# Fitting a minibinder to a bacterial JAB1/MPN domain

The starting design was a 75-residue minibinder that laid two helices against its target, a bacterial JAB1/MPN/MOV34 metalloenzyme domain-containing protein. Every structure and binding outcome here came from computation, not from experiment.

Target sequence: MRGRIEVDAQQPPIPVPTAVLNEVFAHAREAEPEECCGLITGADDAPYRHVVRCRNDMTLWHQRDPAAHPRDGRDGFYMNELDYLRAEDEAAARGERVTCVYHSHVEAGAYFSEMDQDFAGQPLFPFPDAHHLVVSVVGGKVVDQAIFRRDEQSGRFVGRLVAHGRS

Starting design: MTEEEKEEADIFFDIVLGFALDKADKGELDSEEEFKLKRILLLIRKAMKTESIEEFEKAKDKFFEFLEEYKKKKK

Predicted starting complex, target first:
Amino acid sequence: MRGRIEVDAQQPPIPVPTAVLNEVFAHAREAEPEECCGLITGADDAPYRHVVRCRNDMTLWHQRDPAAHPRDGRDGFYMNELDYLRAEDEAAARGERVTCVYHSHVEAGAYFSEMDQDFAGQPLFPFPDAHHLVVSVVGGKVVDQAIFRRDEQSGRFVGRLVAHGRS
Amino acid sequence: MTEEEKEEADIFFDIVLGFALDKADKGELDSEEEFKLKRILLLIRKAMKTESIEEFEKAKDKFFEFLEEYKKKKK
Repeated sequence: MRGRIEVDAQQPPIPVPTAVLNEVFAHAREAEPEECCGLITGADDAPYRHVVRCRNDMTLWHQRDPAAHPRDGRDGFYMNELDYLRAEDEAAARGERVTCVYHSHVEAGAYFSEMDQDFAGQPLFPFPDAHHLVVSVVGGKVVDQAIFRRDEQSGRFVGRLVAHGRS
Repeated sequence: MTEEEKEEADIFFDIVLGFALDKADKGELDSEEEFKLKRILLLIRKAMKTESIEEFEKAKDKFFEFLEEYKKKKK
């Protein structure tokens, strides 16, 4: 049985600009009591440059088919595809690509759940090499964050700490 | 897929995405219509990634079917 993935503190932290993190944190707080989701775009020399918010359609899908989507937006996310395709198109126009997918957990830790892993492995999902940033919001405050990346050798996700970088 | 087919698929993707974004921005898509367009866009992307001309042609057919239905509702 596949379980959640936690931060491996022995892995080096990943630097992310404070301005980028603050935009993600603002989105996470504004979305409460639902999870937020969105993208970060950048280039090889600066992989985390721009934040693009996306709609979380999980509540919509829960309402349409609760048997297939038993969670709503309070404890799951479904990233709107038109939003992320628009984000990719706009990033390409400025010489960038989608480098990171982010979402929040409300009243839960910054781990990479089985459902998060299923999202990352979707056959039609166009960003298979993106990092995954999870932000934890507890009591209306961002209390933790982590980035999950596939390890090239094992193919499994590994959780790493986030370091607040310049800009 | 040949290089010409890849170019055609890329252009067609941009056309469908441009249509979807324009109509969404104007509030001219209901939720079912938006869902169909999203699925069509993702199928085109997959066909390009797997270099499947057959799957690309199926996605094109789905878009033209969508347009026929969409235009009827606008009359």

Helix 2 of the binder made most of the contacts. Near its beginning, S31 and F35 met the target's R64 and W61. Its middle crossed a target helix bearing E81, L82 and L85, and farther along, R45 and K46 reached the target's E88 and L124. From helix 1, the binder's L17, L21 and D25 faced the same target helix, around L85, R86 and D89.

Each mutant was compared with the best design up to that point, called the reference.

## Along helix 2

Once E34P and R45V were made, the predicted interaction with the target was weakened. The binder's E34 had hydrogen-bonded to target N80 and rested against L82, while R45 had formed a salt bridge with target E88. The mutant could not be placed reliably. Proline can disrupt a helix and valine cannot form a salt bridge, so either mutation could have been responsible.

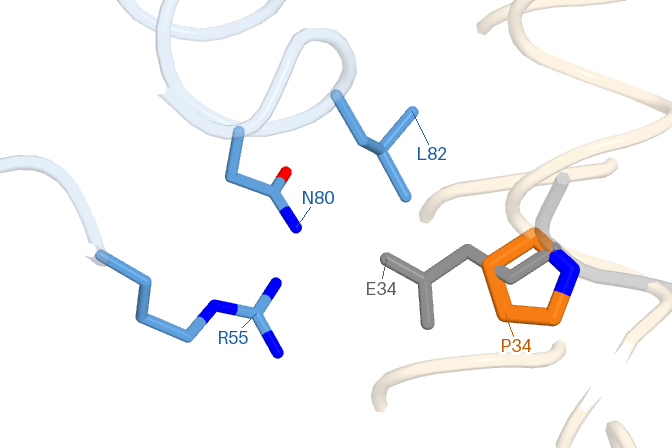
E34P laid onto the earlier design's pose, with the old side chain in gray, the new one in orange, and target R55, N80 and L82 in blue. In every panel, a dashed line is a polar contact in that particular model; a bond that most other predictions lack is treated as absent in the text.

Modeling suggested that, with R45K, the binder retained about the same affinity. Lysine kept the salt bridge to target E88, although the binder's L21 lost contact with target L82. Either positive side chain seemed able to serve here, and the reference kept its arginine.

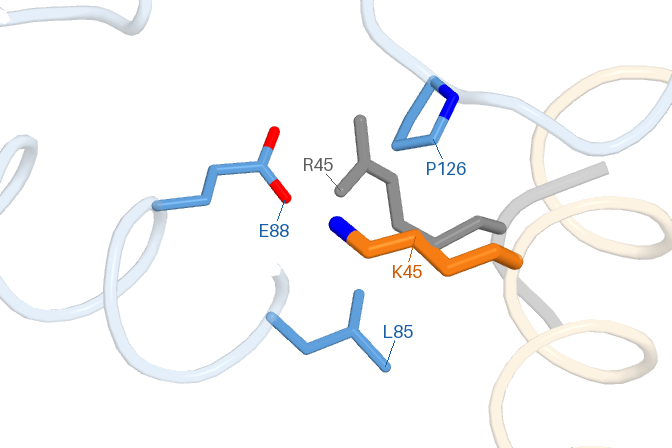
R45K beside target L85, E88 and P126.

Built into the reference, L42I loosened predicted binding. The binder's L42 had nestled among target E81, Y84, L85 and L124, and the mutant had no dependable pose. Isoleucine is the same size as leucine but branches closer to the backbone, which may have fitted poorly in this version of the interface. Leucine stayed.

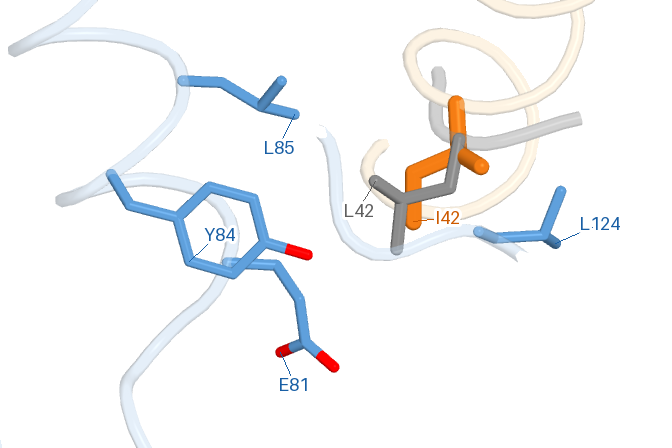
L42I among target E81, Y84, L85 and L124.

The binder with E32D and T50E was predicted to outbind the reference. Its E32 had only grazed target R64, and neither new side chain held a steady contact. Elsewhere, binder L21 lost touch with target L82, and E34 lost its hydrogen bond to target N80. The contacts did not explain the gain, and neither mutation was tested alone. Both were carried forward.

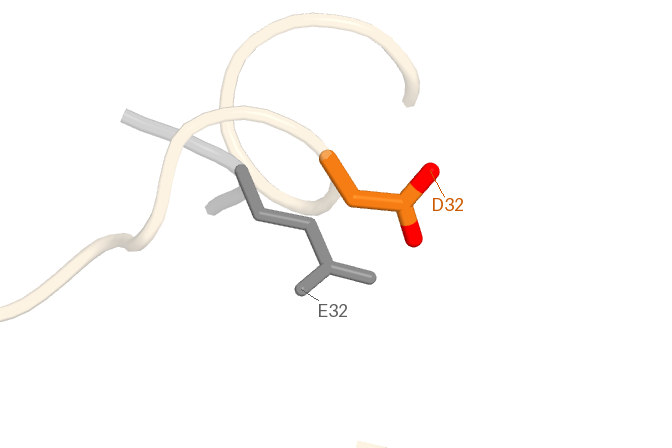
E32D, with no target residue close enough to be drawn.

S31N came out likely on par with the reference in modeled binding. Serine's hydrogen bond to target R64 gave way to a glancing contact with L60. The binder's E34 gained polar links to target R55 and N80, and K49 to the backbone of target P123, but L42 drew away from target Y84 and L85. These shifts may have offset one another, and the mutation was not kept.

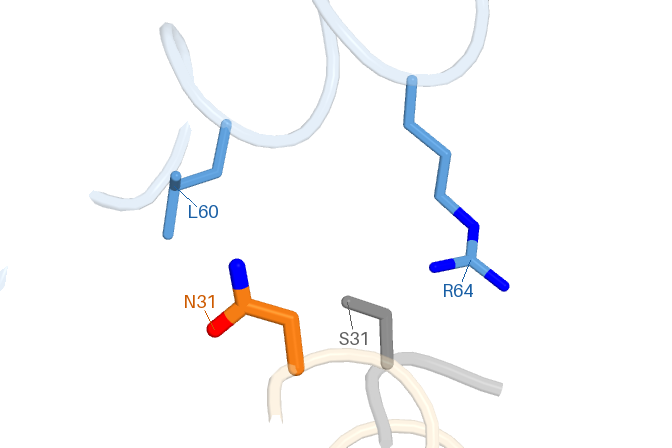
S31N near target L60 and R64.

With E34F in place, the computed interaction was severely undermined. The glutamate had lain against target L82, and no trustworthy pose emerged for its replacement. A bulky, uncharged ring may have been a poor match for a spot bordered by the target's polar N80 and R55. Glutamate remained.

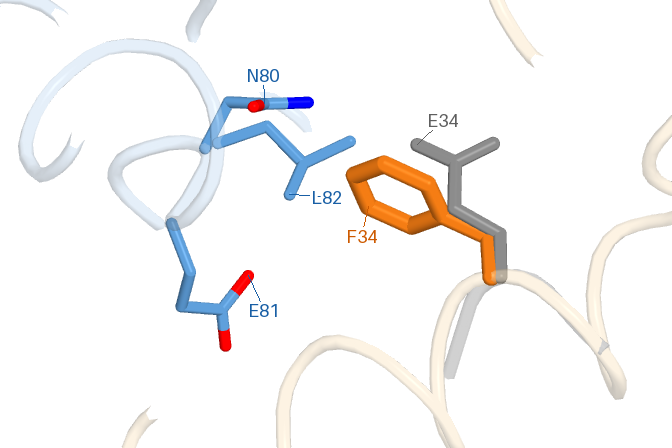
E34F laid onto the earlier design's pose, beside target N80, E81 and L82.

## The patch around target W61

Modeling indicated that the binder gained affinity with S31F and F35Y. Where serine had hydrogen-bonded to target R64, F31 lay against L60, W61 and R64. Y35 preserved the contact that phenylalanine had made with target W61.

A leucine, a tryptophan and the carbon stem of an arginine offer plenty of nonpolar surface, and covering it with a ring was plausibly worth more than the lost hydrogen bond. The tyrosine might also have contributed. Both mutations entered the reference.

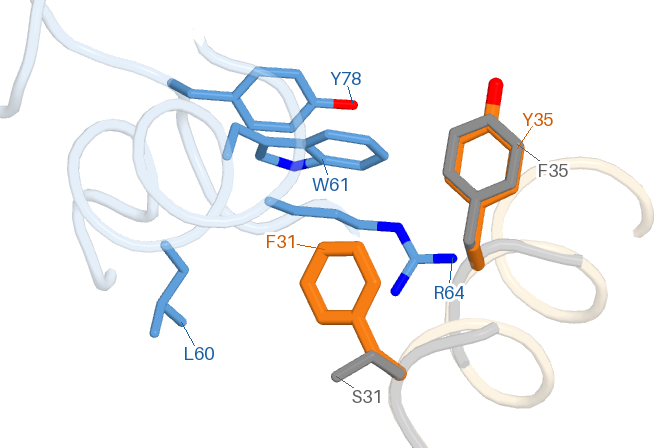
S31F and F35Y with target L60, W61, R64 and Y78.

## Facing the target helix from E81 to D89

Introduced into this reference, L21S tightened predicted binding. Leucine had leaned on target R86, whereas serine hydrogen-bonded to it. The leucine had already lost its contact with target L82, so a small polar group probably suited the remaining charged neighbor better. S21 was carried forward.

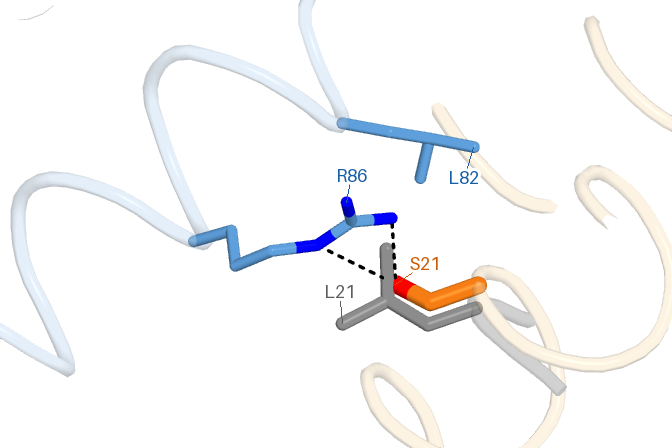
L21S next to target L82 and R86.

The binder with K38S outperformed the reference by a wide margin in the predictions. Lysine had formed salt bridges with target D57 and E81 and pressed against E81 and L82. Serine gave up those bridges, stayed against E81 and hydrogen-bonded to the backbone of L82.

Nearby, binder E34 gained a salt bridge to target R55 and a hydrogen bond to N80, and L42 settled against target E81, although F13 and L17 loosened their hold on target L85. Backbone groups near the start of a helix often lack hydrogen-bond partners. Serine may have satisfied one while its small size let its neighbors seat better. This mutant became the reference.

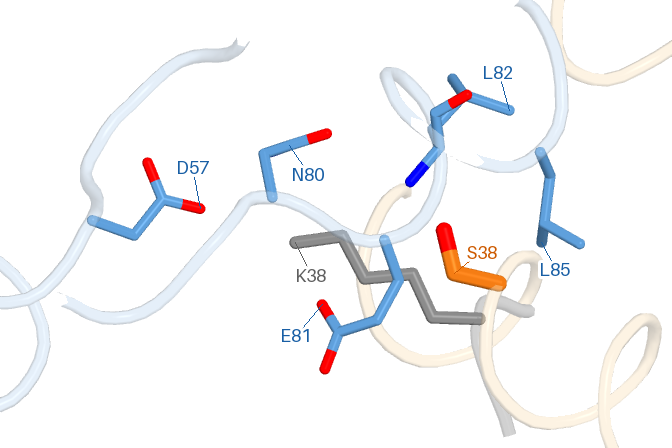
K38S with target D57, N80, E81, L82 and L85.

For F13L with L17S, the prediction was much looser binding. The binder's F13 had only brushed target L85, and L13 made no lasting contact. L17 had lain against target D89, which serine scarcely reached. Binder A20 also lost contact with target L82, and R45 shifted from target P126 to L85. Removing nonpolar bulk may have unsettled helix 1, but the two effects could not be separated. Neither mutation was kept.

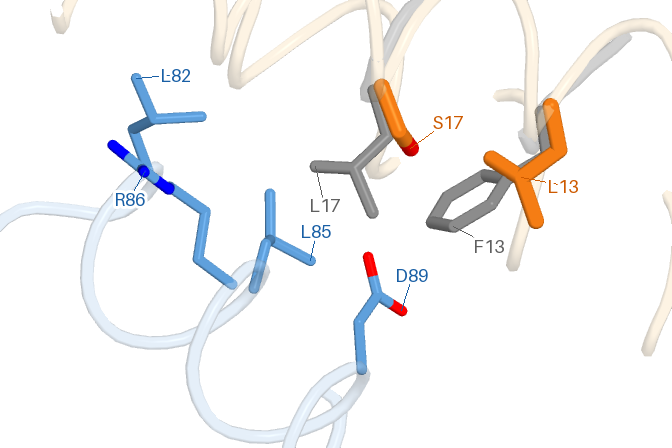
L17S and F13L near target L82, L85, R86 and D89.

Once A24I was made, the modeled interaction was greatly weakened. Alanine had sat at the fringe of target L82 and R86, and isoleucine made firmer contact with L82. However, binder S38 lost its hydrogen bond to that residue's backbone and merely rested against it. The added bulk probably disturbed the close fit there, so a new nonpolar contact came at too high a price. Alanine stayed.

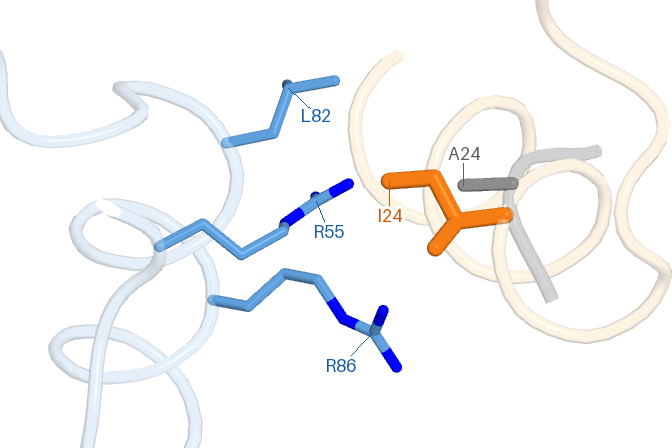
A24I beside target R55, L82 and R86.

## Helix 2 from E34 to M48

Modeling suggested that the binder held on to its affinity with R39Q and L42I. Position 39 was peripheral before and after, skimming target E81. I42 kept leucine's contact with E81 but not those with target L85 and P126, and binder R45 also left P126.

L42I alone had been unfavorable in the starting design, so its cost apparently depended on context, either the intervening mutations or the change at position 39. The pair was not adopted.

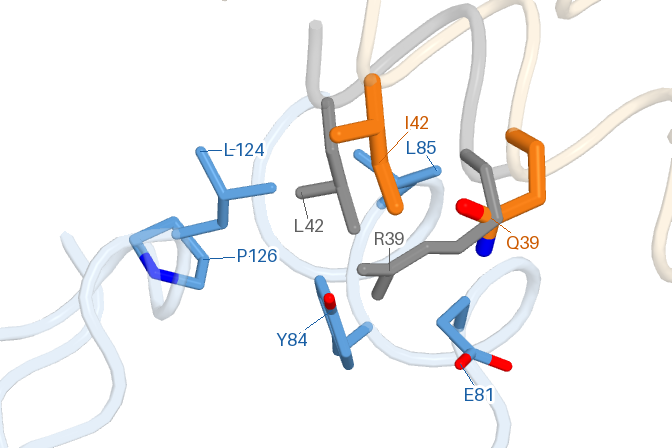
L42I and R39Q with target E81, Y84, L85, L124 and P126.

Engineered into the reference, E34A and L41Q weakened predicted binding. Alanine lost everything the glutamate had provided: the salt bridge to target R55, the hydrogen bond to N80 and the contact with L82. Q41 still lay against target L85, as leucine had. The losses at position 34 offered a ready explanation, but setting a polar amide against a leucine could also have hurt. Both mutations were dropped.

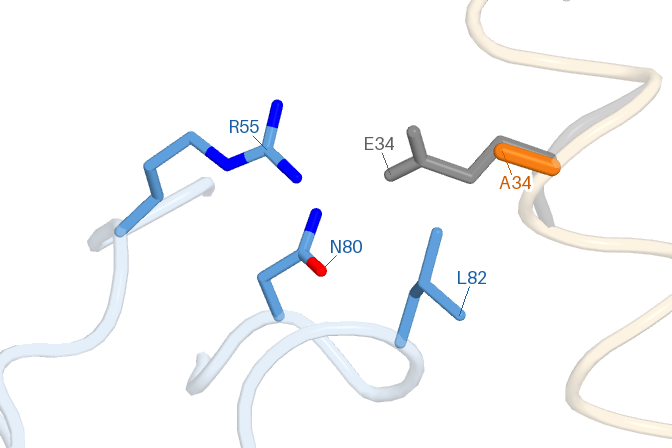
E34A near target R55, N80 and L82.

The binder with R39K and L42I roughly matched the reference in computed binding. K39 made no steady contact where arginine had made only faint ones, and I42 again touched target E81 while giving up L85 and P126. Isoleucine thus appeared tolerable alongside either a neutral or a positive residue at position 39. The reference was unchanged.

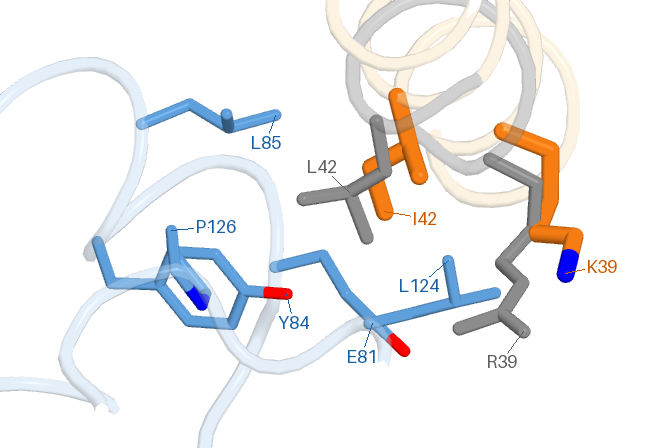
L42I and R39K with target E81, Y84, L85, L124 and P126.

M48I was expected to bind about as well as the reference. Neither methionine nor isoleucine engaged the target consistently, which probably explained why the swap mattered so little. Methionine was retained.

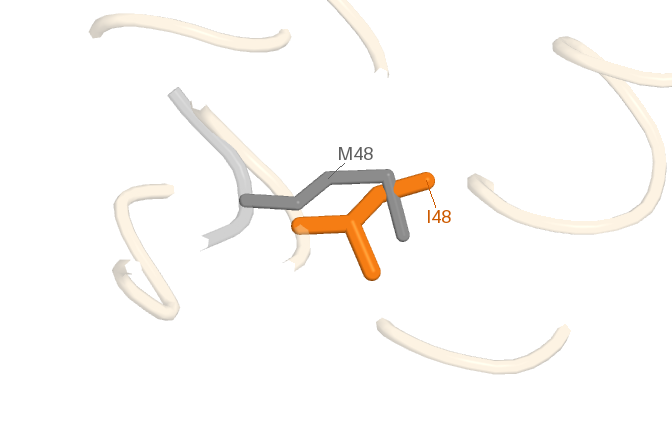
M48I, with no target residue near enough to be shown.

## Helix 1 and target R86

After S21W and R39V were introduced, the predicted interaction was weaker. Tryptophan spread across target L82, D83 and R86 and hydrogen-bonded to the backbone of L82. In exchange, serine's hydrogen bond to R86 disappeared, as did the salt bridge from binder D25. V39 had no stable contact with the target.

The large ring may have broken up the polar arrangement around R86, although valine, which is less at home in a helix than arginine, could have shared the blame. Neither mutation was carried forward.

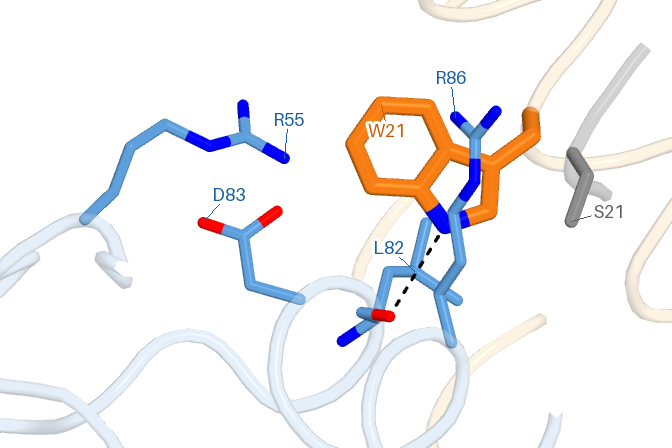
S21W among target R55, L82, D83 and R86.

According to the modeling, the binder lost affinity with D25H. Aspartate's salt bridge to target R86 vanished, histidine found no regular partner, and binder S21 no longer nestled against R86. A mostly neutral ring was probably a poor substitute for a negative charge, and aspartate stayed.

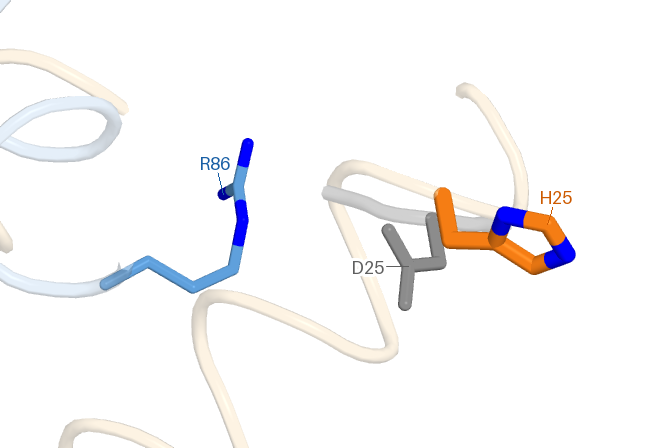
D25H beside target R86.

Placed in the reference, D25E loosened predicted binding. Glutamate kept the charge but made only fleeting contact with target R86 in place of the salt bridge, and binder S21 lost both its hydrogen bond and its close contact with that arginine. Together with D25H, this suggested that the position needed aspartate's short reach as well as its charge. The mutation was not kept.

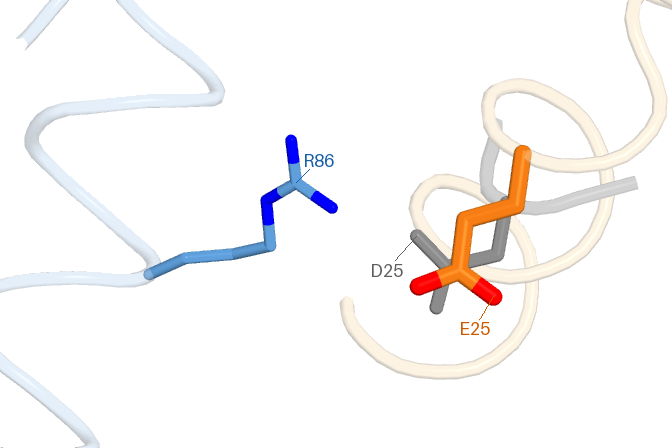
D25E beside target R86.

## The interface as a whole

The best design was the one produced by the K38S step. It carried L21S, S31F, E32D, F35Y, K38S and T50E, had a confidently modeled interface, and was predicted to bind far better than the starting design.

Final design: MTEEEKEEADIFFDIVLGFASDKADKGELDFDEEYKLSRILLLIRKAMKEESIEEFEKAKDKFFEFLEEYKKKKK

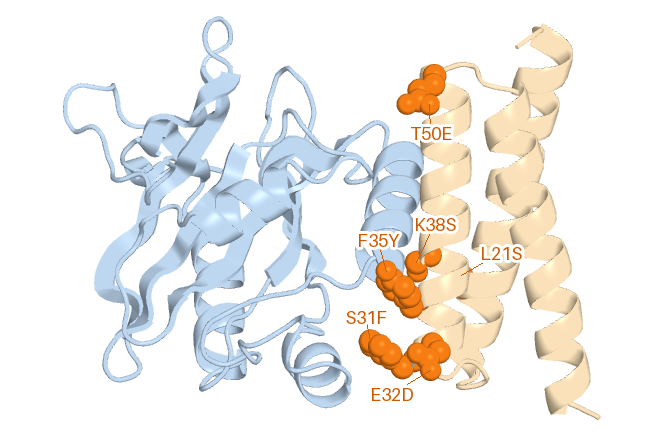
The whole final complex, with the target in pale blue, the binder in pale orange and the side chains that differ from the start as orange spheres.

Around the target's L82 and R86, the predictions favored small, well-placed polar side chains on the binder: serine at 38 to meet the L82 backbone, and serine at 21 with aspartate at 25 to hold R86. They also favored keeping glutamate at 34, facing target R55 and N80. At the target's W61 patch, aromatic F31 and Y35 were favored as a pair, with D32 forming a salt bridge to target R64 in the final model. Binder leucines at 17, 41 and 42 covered the surface around target L85 and D89, while either arginine or lysine at 45 could pair with target E88. Position 48 tolerated isoleucine, and position 42 did so only in some contexts.

The predictions argued against extra bulk at binder position 24, an aromatic ring at 34, and a longer or neutral side chain at 25. Paired mutations also counseled caution about tryptophan at 21 and about trimming positions 13 and 17 together. Near target L82 and R86, the modeled binder fared best when it preserved its close hydrogen bonds and salt bridges, even where a larger side chain would have touched more of the target.